Changing a minibinder against a Streptomyces DUF4265 protein

The target is the DUF4265 domain-containing protein from Streptomyces antibioticus.

Target sequence: MSNESSAHSGHGHVALRIGPATSGKPVYETLPARAIGPDTYELTGSPGLVEGCAAGDVLKVAADGTFQVEHRGPNLCVQAFGDPPFTAASLNSLTTAFAPLNGLVEAPADRRFIVATVPTTAGVPAVENVMESWASEVPGRLEWGVSNI

Starting binder: RRRRSEREFRELLQEVIDELERRANNGEGLIQVNLGPDGEVPYQLVPLPADDEEVEAEIPPDARLIVFADDPDAPLVVDSEPVGDNVVVRIRRR

Backbone model:
Amino acid sequence: MSNESSAHSGHGHVALRIGPATSGKPVYETLPARAIGPDTYELTGSPGLVEGCAAGDVLKVAADGTFQVEHRGPNLCVQAFGDPPFTAASLNSLTTAFAPLNGLVEAPADRRFIVATVPTTAGVPAVENVMESWASEVPGRLEWGVSNI
Amino acid sequence: RRRRSEREFRELLQEVIDELERRANNGEGLIQVNLGPDGEVPYQLVPLPADDEEVEAEIPPDARLIVFADDPDAPLVVDSEPVGDNVVVRIRRR
């Protein structure tokens, strides 16, 4: 019955405003999303750089890429930034640590940053415990946060 | 939020943004950032067409594009449509 919906509601993208680069240029992150109405999108992936939302959220998006969360979805978004970039071993360790919480850990190929999508049912304290333990084992500069709370 | 320094978080995030901008400027404007559960998909630079005000890219559905605008007063317009297992994304300035 929903064949048209599945095929038509496949993958798309929406541009969200991050903020300016040091150069002053506005910066946008285009994110996987389903269009579900006028200026209205359901994110299908969590942002690596934009704060304030996560996969599964329904957003109303303005022309300048700013947005309001109209309906919070079922996920927490965790962002981590480090210098030097994270190693494959560190990425694998975090993936393992989030598996019991059904978390999805994603990173670009050079691991310059990490984004994790974790169901809200895990609870913020469990996510913080994972991140604190993991961060204690990662060398170099590292900061992280739960971006959508 | 325990242990997180807001200032250091902002500094590290800004360093990522500025590093991506340096990559984009060398390749004229866009970086396709592919994310996956195993972190194995390389960045791709999406070049601007020589005679076209619109950037068009066919990308995997879970890919992101990081876009640095030339004009701080001109918002970006993003259109996208599915094409097979991919998405065609078109980006232009107003």

All structures here are computed, and every statement about binding rests on prediction rather than measurement.

Q: What happens when the starting binder receives Glu15Gln and Val87Lys?

A: The pair is predicted to be neutral, so the start remains the working design. Helix residue Glu15 forms a salt bridge with target Arg141 but lies near the like-charged target Asp83. Glutamine gives up both, while binder Glu11 takes over the bridge. On a strand, Lys87 trades contact with target His13 for a hydrogen bond to the target's Gly12 backbone. These exchanges may cancel.

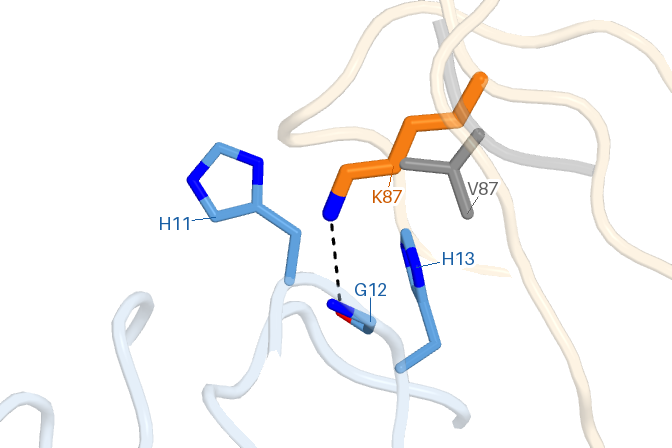
Val87Lys beside target His11, Gly12 and His13, with the old side chain gray, the new one orange and target residues blue. Each close-up shows one of several predicted models, with close polar atoms joined by dashes; the discussion ignores those that don't recur across predictions.

Q: How do Leu35Glu and Ile66Glu fare?

A: Predicted affinity is lower, and both are dropped. Loop residue Leu35 rests against target Glu106, Ala107, Pro108 and Phe113, a fit that glutamate largely loses. Strand residue 66 still meets target Leu49 but now puts a negative charge near target Glu29. Lost nonpolar contact and repulsion are both plausible costs.

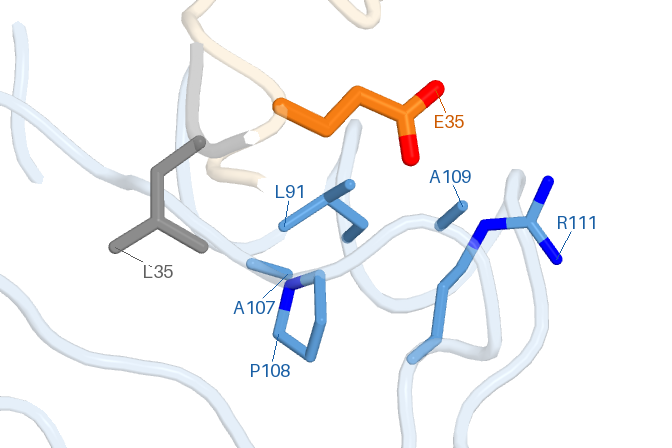
Leu35Glu with target Ala107, Pro108 and nearby residues, the old binder laid onto the new pose.

Q: What about Gly36Trp with Pro61Ser?

A: This mutant is predicted to be tolerated, without gain, and is not kept. Where the loop glycine only grazes the target, tryptophan lies against target Ala88, Leu91 and Val105 and hydrogen-bonds to target Asn92. In another loop, Ser61 loosens proline's contact with target His11, possibly offsetting the added surface.

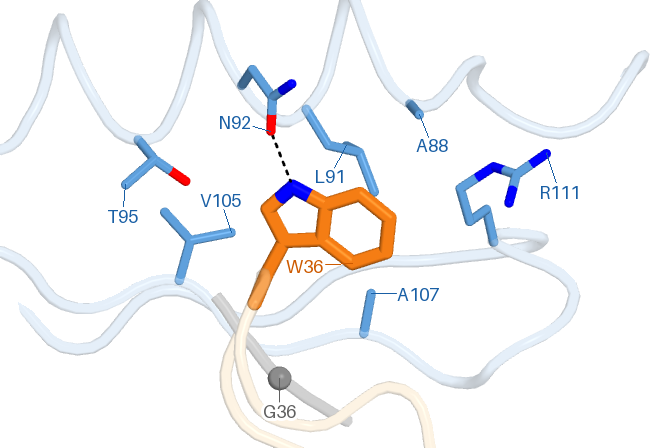
Gly36Trp with target Ala88, Leu91, Asn92 and Val105, the old binder laid onto the new pose.

Q: And Arg4Met together with Glu15Gln?

A: Predicted affinity is about the same, and the working design stands. Near the N-terminus, Met4 reaches target Glu143 and Trp144, where arginine has no stable partner, but binder Val16, Val33 and Leu35 lose contacts. Glu11 again replaces Glu15 opposite target Arg141, which may explain why both Gln15 mutants are tolerated.

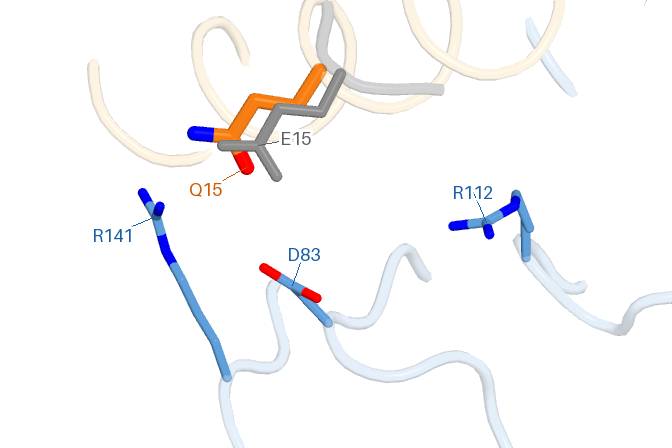
Glu15Gln with target Asp83, Arg112 and Arg141.

Q: What is the effect of Glu8Asn and Val33Pro?

A: The mutant is predicted to bind more tightly and becomes the working design. Helix position 8 still touches target Glu143, now without a negative charge, which probably suits that acidic neighbor. Loop residue Pro33 gives up valine's contact with target Pro108. The N-terminus also engages: binder Arg2 pairs with the backbone of target Val146 and touches target Ile149, while binder Arg3 bridges to target Glu51. Neither change can be credited alone.

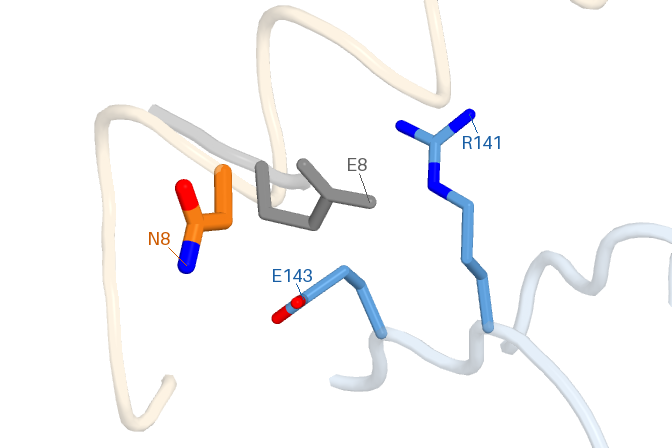
Glu8Asn with target Arg141 and Glu143.

Q: How does the working design respond to Arg2Ser and Ala69Tyr?

A: It underperforms in silico with these changes, so they are discarded. Ser2 makes a backbone hydrogen bond to target Glu128 but loses the pairing with target Val146 and the contact with target Ile149. Strand residue Tyr69 keeps its backbone bond to target Pro26 and adds contact with target Tyr28. The cost could come from the rearranged terminus or from tyrosine's bulk.

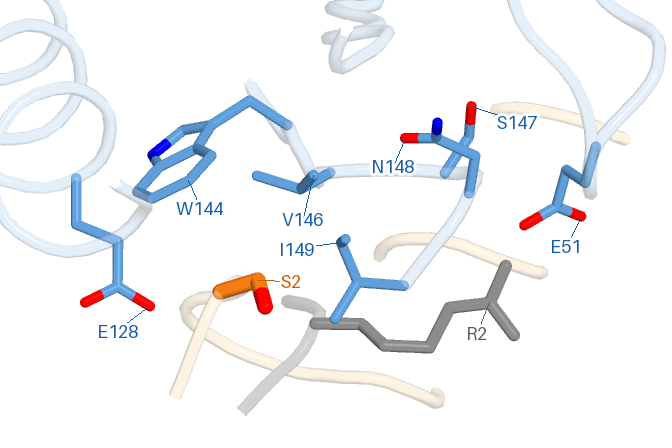
Arg2Ser with target Glu128, Val146, Ile149 and their neighbors.

Q: What do Leu65His and Val78Ile do?

A: They are predicted to be deleterious and are left behind. His65 keeps the strand's backbone pairing with target Thr30 and adds hydrogen bonding to it. On the next strand, Ile78 retains target Ala15 and reaches target Thr30, but loses target His13 and a backbone bond to target Glu4. The new bonds may not repay those losses or the cost of shielding polar histidine from water.

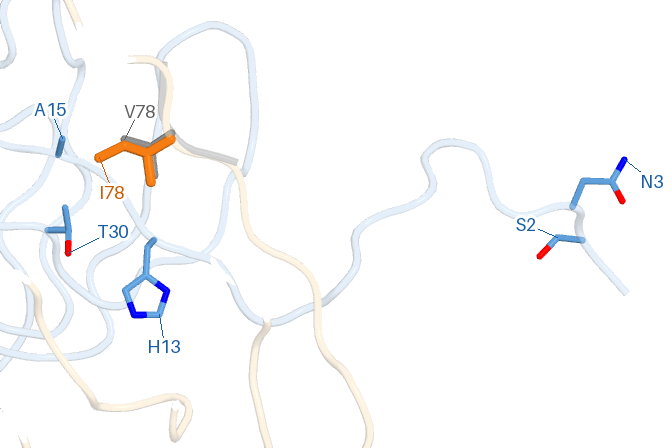
Val78Ile with target His13, Ala15 and Thr30.

Q: Where do Leu20Gln and Glu40Met lead?

A: The pair is predicted to be neutral and is not adopted. Helix position 20 is marginal to the interface with either residue. In a loop, Met40 loses glutamate's salt bridge to target Arg111 but lies against that arginine and target Ala109, so nonpolar contact may substitute for charge pairing.

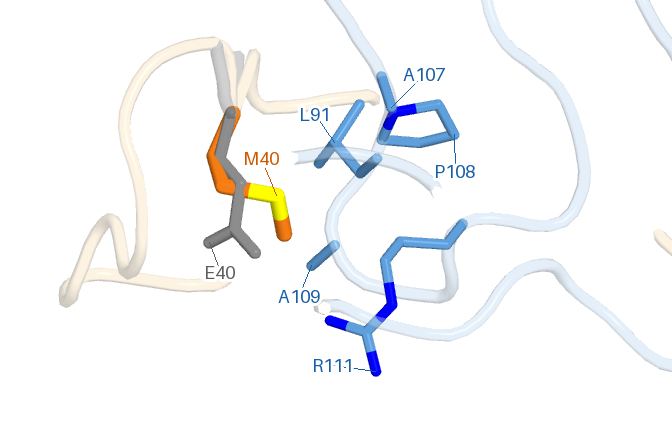
Glu40Met with target Ala109, Arg111 and surrounding residues.

Q: What follows from Val16Thr and Gln32Asn?

A: Predicted affinity is essentially unchanged, as is the working design. Threonine resembles valine in shape and preserves the helix's contacts with target Phe81 and Arg112. The shorter Asn32 draws back from target Ala109, suggesting that this loop contact contributes little.

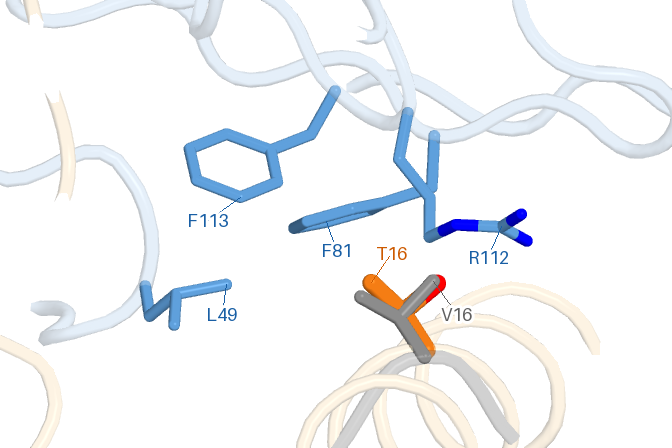
Val16Thr with target Leu49, Phe81, Arg112 and Phe113.

Q: How does the mutant with Glu6Asp and Val88Ile compare?

A: It is predicted to be tolerated but no better, and is set aside. Neither helix position 6 nor strand position 88 holds a lasting target contact, before or after. Binder Arg2 loses its backbone pairing with target Val146 at no evident cost, so that bond appears dispensable.

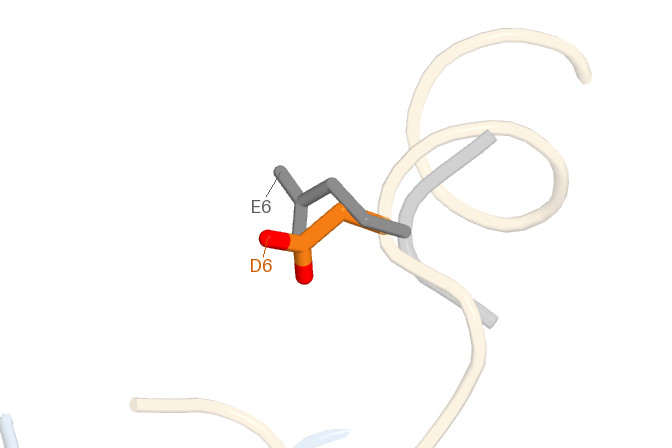
Glu6Asp, with no target residue near enough to draw.

Q: What comes of Pro49Arg and Ala69Val?

A: This mutant outperforms the working design in silico and replaces it. Loop position 49 stays clear of the target. Val69 keeps the backbone bond to target Pro26 and nestles against target Pro26 and Tyr28. Valine favors strands and may fill this space well, though an indirect effect of Arg49 is possible. Tyr69 also reaches target Tyr28, so that contact alone does not guarantee a gain.

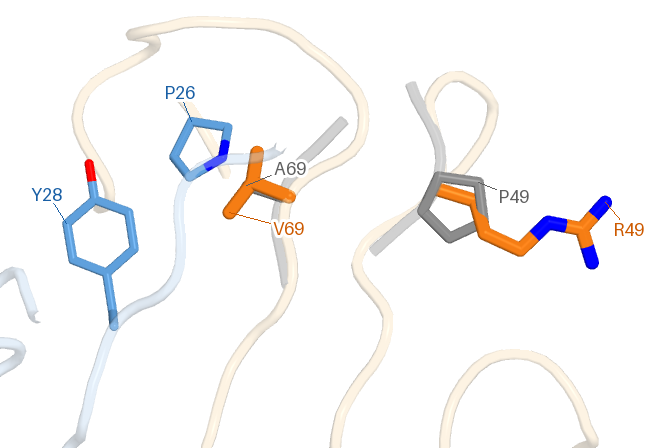
Ala69Val and Pro49Arg, with target Pro26 and Tyr28.

Q: What happens with Asn8Glu and Val67Thr?

A: The mutant is predicted to bind more weakly and is rejected. Glu8 restores a negative charge beside target Glu143, consistent with a preference for an uncharged residue there. Strand residue Thr67 preserves the backbone bond to target Tyr28, but its added polarity could contribute, as could binder Ile66 losing contact with target Phe113.

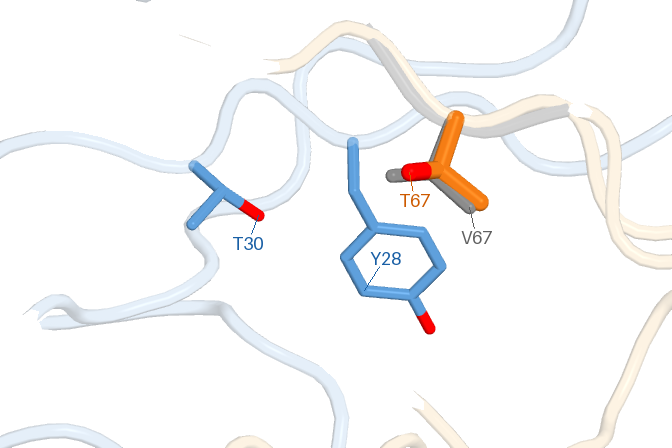
Val67Thr with target Tyr28 and Thr30.

Q: What is the result of Val67Glu and Phe68Arg?

A: Predicted affinity is far lower, and the working design is retained. Val67's backbone bond to target Tyr28 and Phe68's contact with target Val27 both vanish, and the binder shifts its pose. Charged replacements in the middle of this strand probably disrupt its pairing with the target.

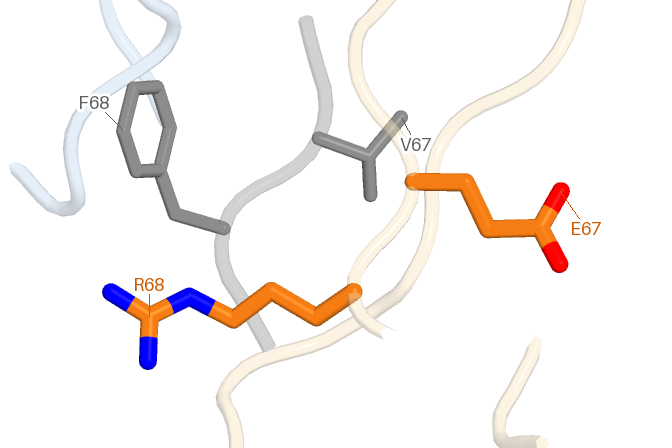
Val67Glu and Phe68Arg, the old binder laid onto the new pose, with no target residue close enough to show.

Q: How do Leu13Phe and Pro33Val perform?

A: They are predicted to be damaging and are not carried forward. On the helix, Phe13 extends leucine's contact with target Phe81 to target Ile18 and Leu49. Val33 loses only proline's faint touch on target Ala109. The contacts do not explain the decline; crowding by the ring or a more flexible loop are possibilities.

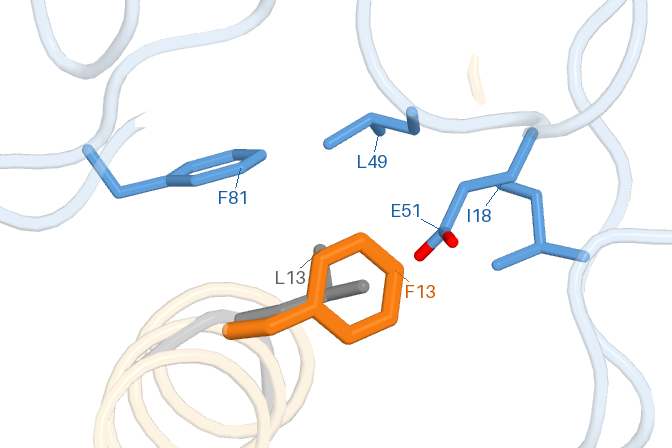
Leu13Phe with target Ile18, Leu49, Glu51 and Phe81.

Q: What about Leu12Val and Tyr43Leu?

A: The predicted effect is neutral, so the working design stays. The shorter Val12 keeps the helix against target Phe81 and Glu143 but lets go of target Gly82, Arg141 and Leu142. Strand residue Leu43 retains target Pro108 and Phe113 while losing tyrosine's hydrogen bond to target Glu29. The surviving nonpolar contacts seem sufficient, perhaps helped by binder Leu13 reaching target Leu49.

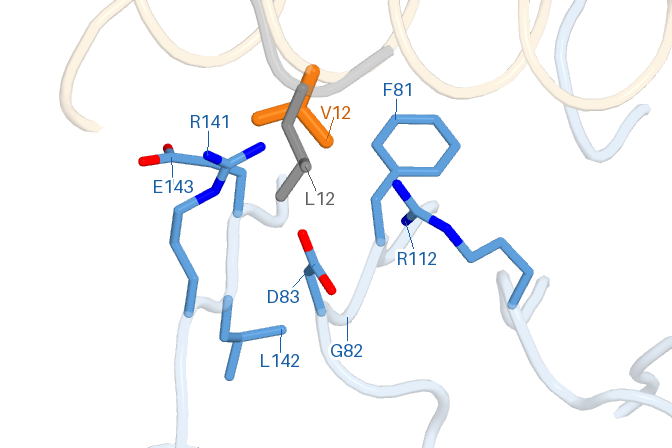
Leu12Val with target Phe81, Gly82 and Arg141 through Glu143.

The best design carries Glu8Asn, Val33Pro, Pro49Arg and Ala69Val. It has a confidently modelled interface and is predicted to bind far more tightly than the start.

Final binder: RRRRSERNFRELLQEVIDELERRANNGEGLIQPNLGPDGEVPYQLVPLRADDEEVEAEIPPDARLIVFVDDPDAPLVVDSEPVGDNVVVRIRRR

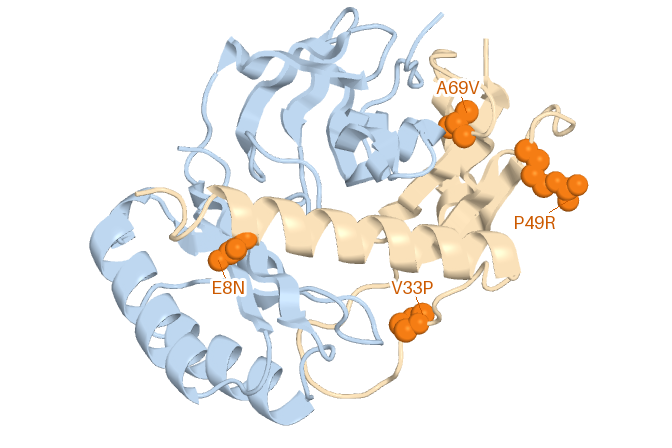
The final complex, with the target pale blue, the binder pale orange and side chains that differ from the start as orange spheres.

For this target, the predictions favor a binder strand at positions 65 to 69 whose backbone pairs with target Thr30, Tyr28 and Pro26. Its side chains are best kept nonpolar, as in Leu65, Ile66, Val67, Phe68 and Val69. Nonpolar binder residues 43 and 66 cover target Phe113.

On the helix, they favor Phe9 and aliphatic residues at 12 and 13 around target Phe81, with an uncharged residue at 8 beside target Glu143. Complementary charges surround this core, including binder Arg10 with target Glu51 and binder Glu19 with target Arg112, although the bridges from positions 15 and 40 appear replaceable.

Because every change comes paired, these preferences remain inferences. The predictions argue most strongly against charges in the middle of the pairing strand, and also against acids facing target Glu29 or Glu143 and adding bulk merely to gain contacts.